# Mutating a minibinder against the tellurite resistance protein TerB

The binder covered a largely helical surface of TerB, a tellurite resistance protein from Myxococcota. Neighboring helices there presented leucine, valine and isoleucine side chains, bordered by glutamates and arginines, with a tryptophan off to one side.

Target sequence (possibly one domain of the protein): MKPQNPSALHILAFVYLTFSHVTDGELSHEEIDTIARVLHGWVPDATSDQISRVIVDTAAWVHSVASDEERLAQAETYTHLMKEQMSEKQRSAVLVNLIELARADGKITATEEQFIGLLTRILGLG

Starting binder, 65 residues: MTEEEFKELLKSMTLEEFEKFKKEFIKRFLKESGGKYSPKMLKYLIILLEFFFERYPKEYEEAMQ

All structures and binding effects described here were predicted by computation, and none was measured. Each design was made from, and compared with, the best one so far, called the baseline. Mutations always refer to the binder.

## 1. Phe53Leu

Phe53Leu was predicted to be strongly beneficial. In the binder's third helix, leucine lay against the target's Val96 and Glu100, just as phenylalanine had. Nearby, binder Glu54 replaced Glu50 in a salt bridge with target Arg103, and binder Ile26 reached target Thr120. The smaller, still hydrophobic side chain may have let the helix settle more comfortably. This design became the baseline.

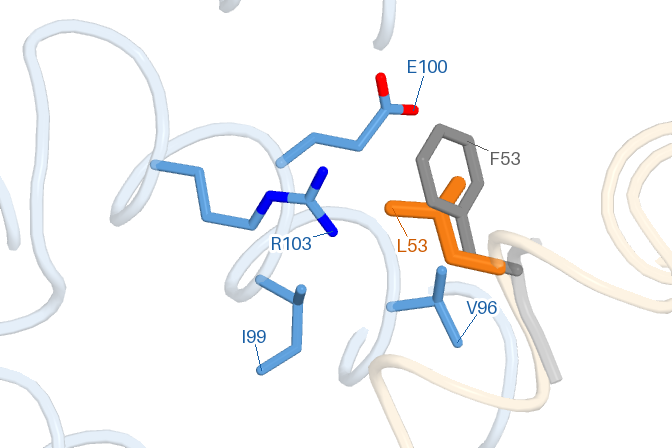
Phe53Leu beside target Val96, Ile99, Glu100 and Arg103, with the old side chain in gray, the new one in orange and target residues in blue. These views use one predicted model apiece and draw its polar contacts as dashes; some don't hold up in repeat predictions, and the text doesn't count them.

## 2. Leu30Ala + Ser38Glu

Leu30Ala + Ser38Glu was expected to enhance affinity. Alanine, in the second helix, kept leucine's contacts with target Arg121 and Gly124 and added Leu125, perhaps because a short side chain allowed a closer approach. Loop position 38 made no lasting contact with TerB before or after. Neither mutation was tested alone, so the credit could not be divided. Both joined Phe53Leu in the baseline.

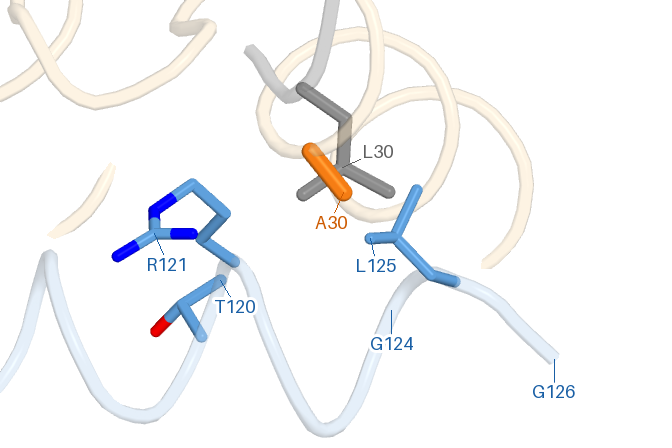
Leu30Ala near target Arg121, Gly124 and Leu125.

## 3. Glu54Asp

Glu54Asp was predicted to be neutral. The shorter acid preserved the salt bridge to target Arg103, and binder Glu50 formed one too. Either length of acidic side chain apparently served here, and the baseline kept glutamate.

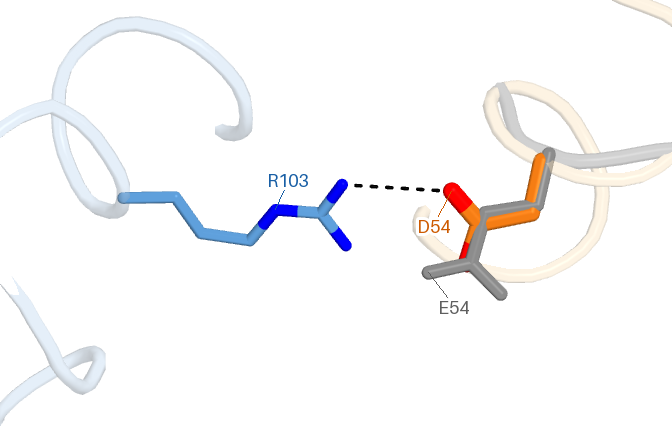
Glu54Asp and target Arg103.

## 4. Leu49Lys

With Leu49Lys, predicted binding was far weaker. Leucine had rested against the target's Leu95 and Ile99, whereas the mutant could not be placed reliably on TerB. The likely cause was the cost of burying a charge among hydrocarbon side chains. The mutation was discarded.

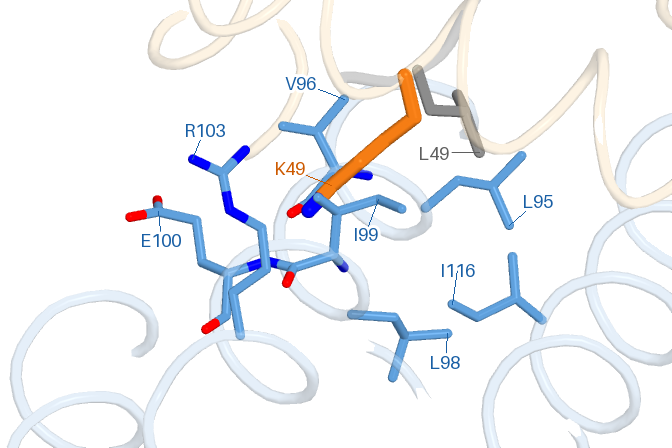
Leu49Lys laid onto the earlier design's pose, near target Leu95, Val96 and Ile99.

## 5. Leu42His

Leu42His ranked level with the baseline. Leucine had leaned on target Glu113 and Gln114, while histidine only grazed those residues and Gly117. Loosening this contact with a polar patch seemed to cost little, but it brought no gain, so leucine stayed.

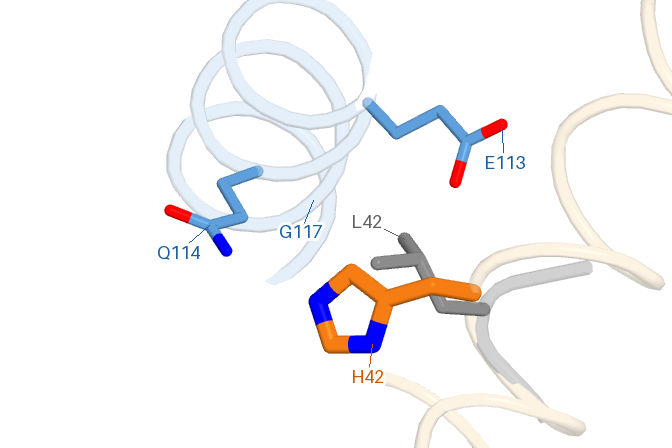
Leu42His beside target Glu113, Gln114 and Gly117.

## 6. Leu45Glu

Leu45Glu was predicted to impair binding severely. Leucine had touched target Thr120, but glutamate found no stable partner. The binder moved on TerB, and its Leu42 lost touch with Glu113 and Gln114. A carboxylate was probably ill suited to a site where a hydrophobic side chain had helped seat the third helix. The baseline was retained.

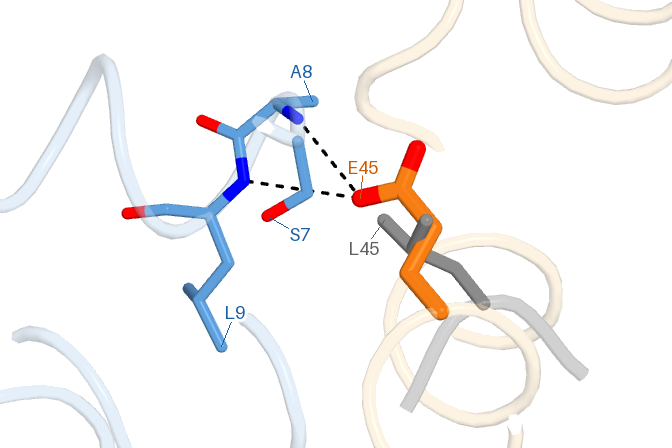
Leu45Glu, with the old binder laid onto the new pose and target Ser7, Ala8 and Leu9 drawn.

## 7. Phe29Tyr + Glu32Met

Phe29Tyr + Glu32Met left predicted binding about the same. Tyrosine kept the aromatic ring against target Gly117 and Thr120 and also reached Arg121. Position 32, in the same helix, did not engage TerB consistently as either residue. Neither mutation was carried forward.

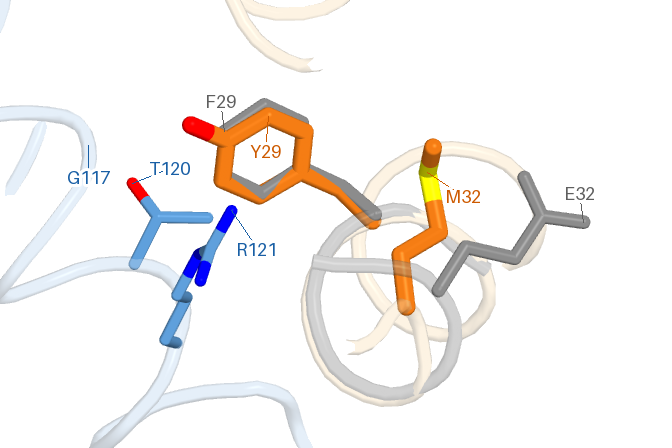
Phe29Tyr + Glu32Met, with target Gly117, Thr120 and Arg121.

## 8. Leu49Phe + Met64Gln

Leu49Phe + Met64Gln ranked far lower. Phenylalanine added target Val96 to the contacts with Leu95 and Ile99, and glutamine, in the fourth helix, stayed against target Gly41 and Trp42. However, the binder sat differently. Its Lys22, Lys23 and Phe29 lost contacts with Ser92, Glu88 and Thr120, respectively, while its Ile26 and Lys27 found new ones.

The ring may have been too bulky for leucine's place, or glutamine too polar for methionine's. The effects could not be separated, and both mutations were dropped.

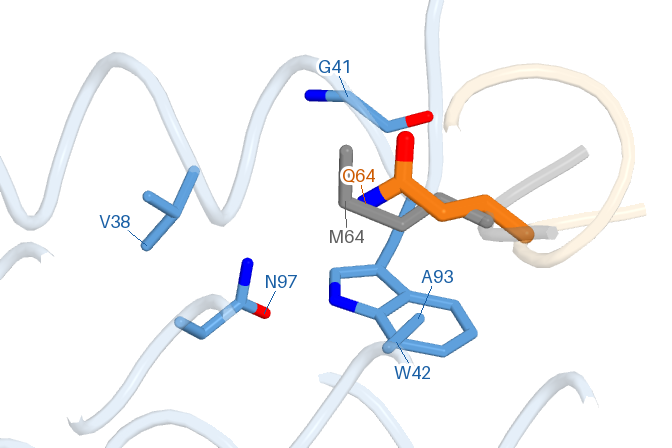
Met64Gln near target Val38, Gly41 and Trp42.

## 9. Tyr60Leu

Tyr60Leu was expected to have little effect on affinity. Leucine still covered target Ala93 and Val96, but gave up tyrosine's packing against Glu100 and its hydrogen bonds to Asn97 and Glu100. Those bonds may have added little because water could satisfy the same groups. The baseline kept tyrosine.

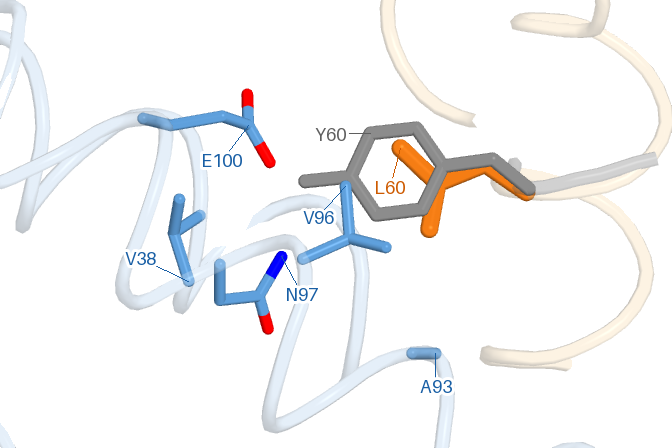
Tyr60Leu beside target Ala93, Val96, Asn97 and Glu100.

## 10. Ile26Arg

Ile26Arg was predicted to be deleterious. Isoleucine had contacted target Thr120, whereas arginine lay against Gly124 and Leu125. Binder Lys22, Lys23 and Ala30 lost contacts with Ser92, Glu88 and Arg121, respectively, and gains by binder Phe25, Tyr37 and Leu45 did not compensate. The long, charged side chain probably unsettled the second helix, and it was not kept.

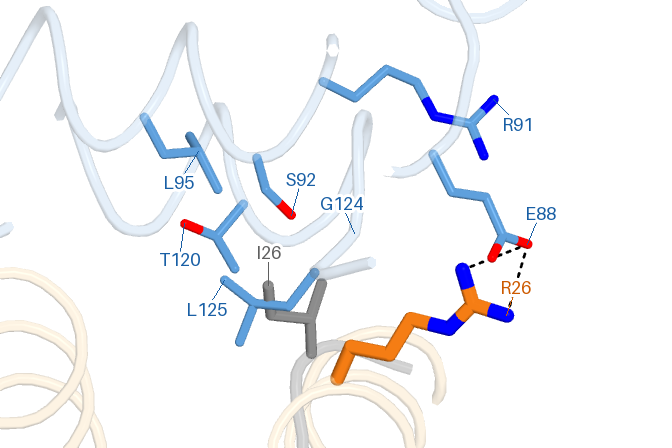
Ile26Arg among target Glu88, Ser92, Thr120, Gly124 and Leu125.

## 11. Ala30Met + Glu50Val

Predicted binding was weaker with Ala30Met + Glu50Val. Methionine retained only target Gly124, losing alanine's contacts with Arg121 and Leu125, although binder Ile26 now reached Gly124 and Leu125. Valine touched target Ile99 as glutamate had. Extra bulk at position 30 or the loss of an acid near target Arg103 could each have been responsible. The baseline did not change.

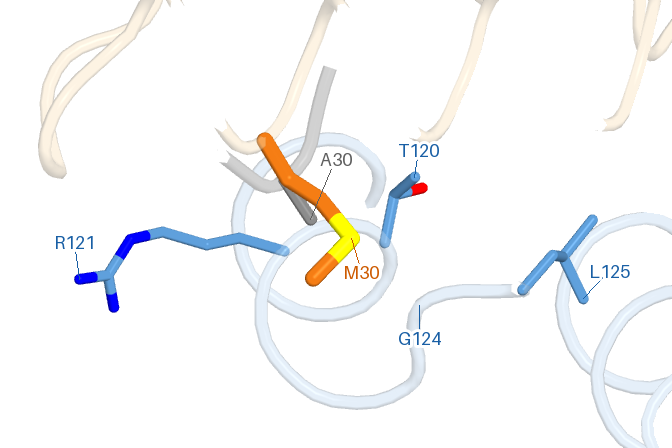
Ala30Met near target Arg121, Gly124 and Leu125.

## 12. Leu45Glu + Met64Glu

Leu45Glu + Met64Glu was expected to reduce affinity sharply. Both original side chains were hydrophobic, with leucine against target Thr120 and methionine against Gly41 and Trp42. With acids in their places, no trustworthy arrangement of the complex emerged. Leu45Glu alone had already caused a large predicted loss, so this rejected design said little about Met64Glu.

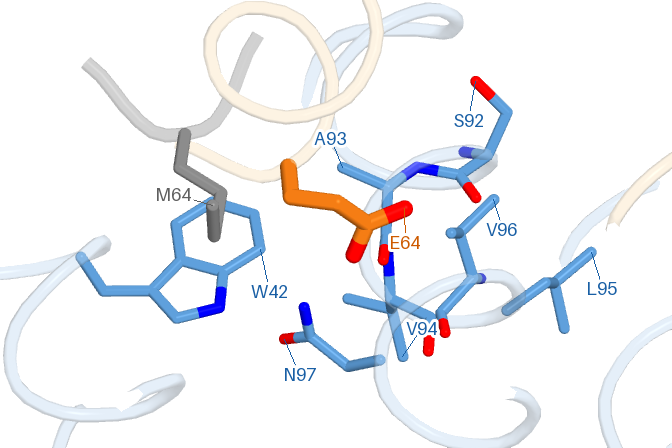
Met64Glu laid onto the earlier design's pose, near target Trp42, Ala93 and Asn97.

## 13. Leu53Arg

Leu53Arg ranked lower than the baseline. Arginine still lay against target Val96 and Glu100, but formed no salt bridge with the latter. Binder Lys43 lost its salt bridge to Glu113, and Glu50 replaced Glu54 as the partner of target Arg103. Taken with the result for phenylalanine, this suggested that the site preferred a hydrophobic residue of moderate size. Leucine remained.

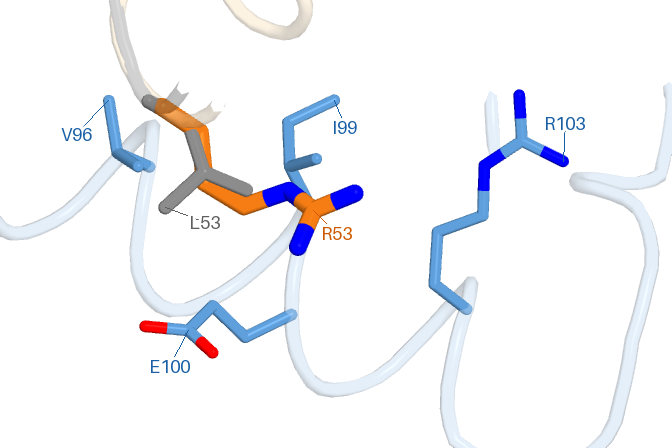
Leu53Arg beside target Val96, Glu100 and Arg103.

## 14. Lys43Asn + Ala63Thr

Lys43Asn + Ala63Thr was predicted to impair binding. Asparagine, shorter and uncharged, only brushed target Glu113, with which lysine had formed a salt bridge. Threonine extended alanine's contact with target Lys89 to Gln90 and Ala93, and binder Tyr37, Leu49 and Glu50 also gained contacts. The missing charge pair was a plausible cause, though threonine is also less favorable in helices than alanine. Neither mutation was isolated or kept.

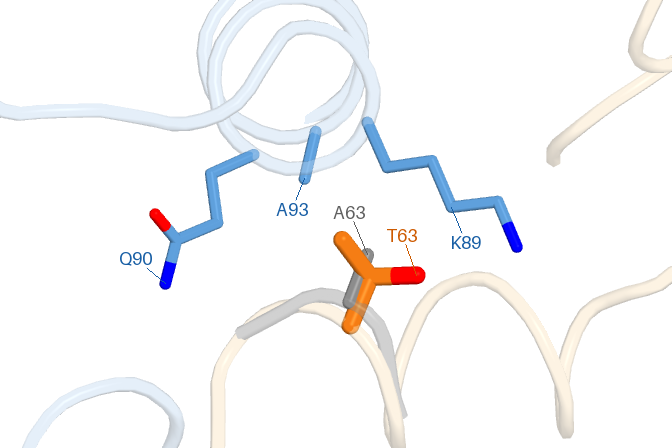
Ala63Thr next to target Lys89, Gln90 and Ala93.

## 15. Met64Phe

Met64Phe was expected to reduce affinity. Phenylalanine met the same target residues, Gly41 and Trp42, and binder Tyr37 gained a contact with Arg121, so the contacts did not explain the loss. Flexible methionine may simply have fitted beside the tryptophan better than a rigid ring, and it stayed in the baseline.

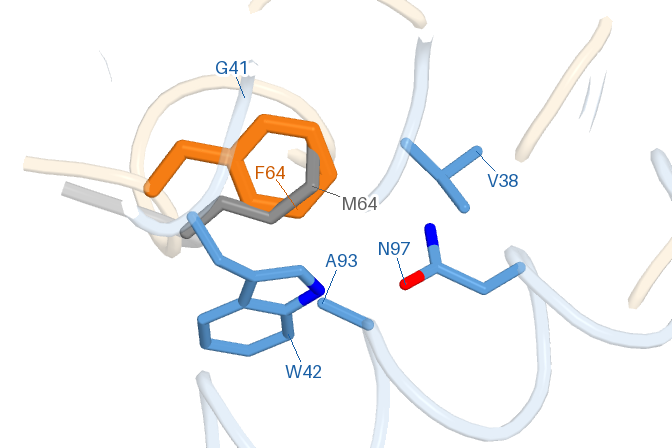
Met64Phe near target Val38, Gly41 and Trp42.

## 16. Gly34Ala

Predicted binding was essentially unchanged by Gly34Ala. This loop position only skimmed target Arg121 as either residue, so the added methyl group apparently had little to gain or disturb. Glycine was retained.

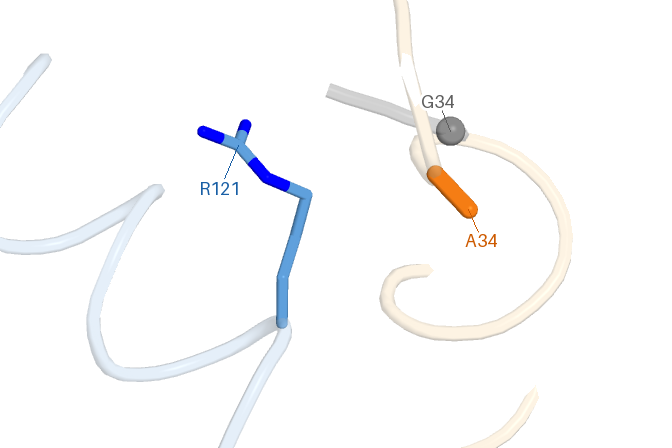
Gly34Ala and target Arg121.

## 17. Phe29Tyr

Phe29Tyr on its own was predicted to be neutral. As in design 7, the ring stayed against target Gly117 and Thr120 and gained a contact with Arg121. The hydroxyl seemed to be tolerated without offering an advantage, so phenylalanine stayed.

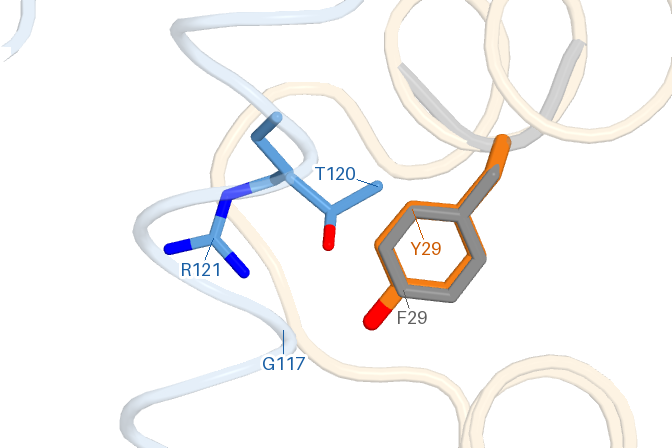
Phe29Tyr beside target Gly117, Thr120 and Arg121.

## The resulting binder

The best overall was design 2, carrying Leu30Ala + Ser38Glu + Phe53Leu. Its predicted binding was far stronger than that of the starting binder, and its interface was modelled with confidence.

Final sequence: MTEEEFKELLKSMTLEEFEKFKKEFIKRFAKESGGKYEPKMLKYLIILLEFFLERYPKEYEEAMQ

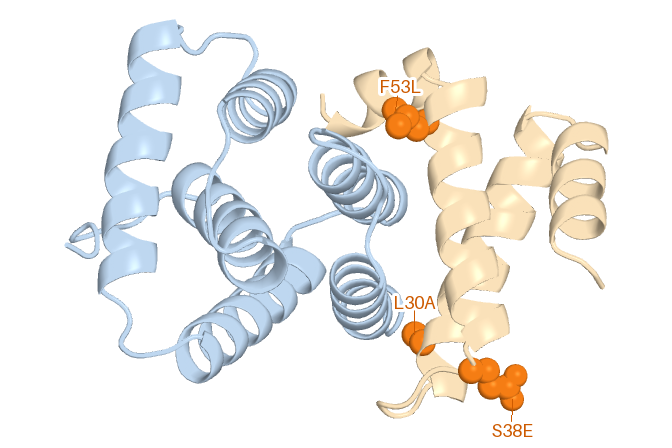
The whole final complex, with the target in pale blue, the binder in pale orange and side chains that differ from the start as orange spheres.

## What TerB wants from a binder

The predictions favored moderately sized hydrophobic side chains along the binder's third helix: Leu49 against target Leu95 and Ile99, Leu53 against Val96 and Glu100, and Leu45 against Thr120. Binder Ile46 and Phe52 completed this face but were never varied. On the second helix, the favored arrangement put Ile26 and an aromatic residue at position 29 against target Thr120. Alanine at position 30 also appeared suitable, although it was only tested alongside other mutations. At the fourth helix, methionine at position 64 was preferred to phenylalanine beside target Trp42.

Around this core, the best model paired binder Lys23 with target Glu88, Lys43 with Glu113, and Glu54 with Arg103, where aspartate served about as well. Binder positions 34, 42 and 60 tolerated the replacements tried.

The predictions argued most clearly against charge at binder positions 45 and 49, followed by arginine at 26 or 53 and phenylalanine at 53 or 64. New contacts alone were a poor guide, since several designs gained them and still ranked lower.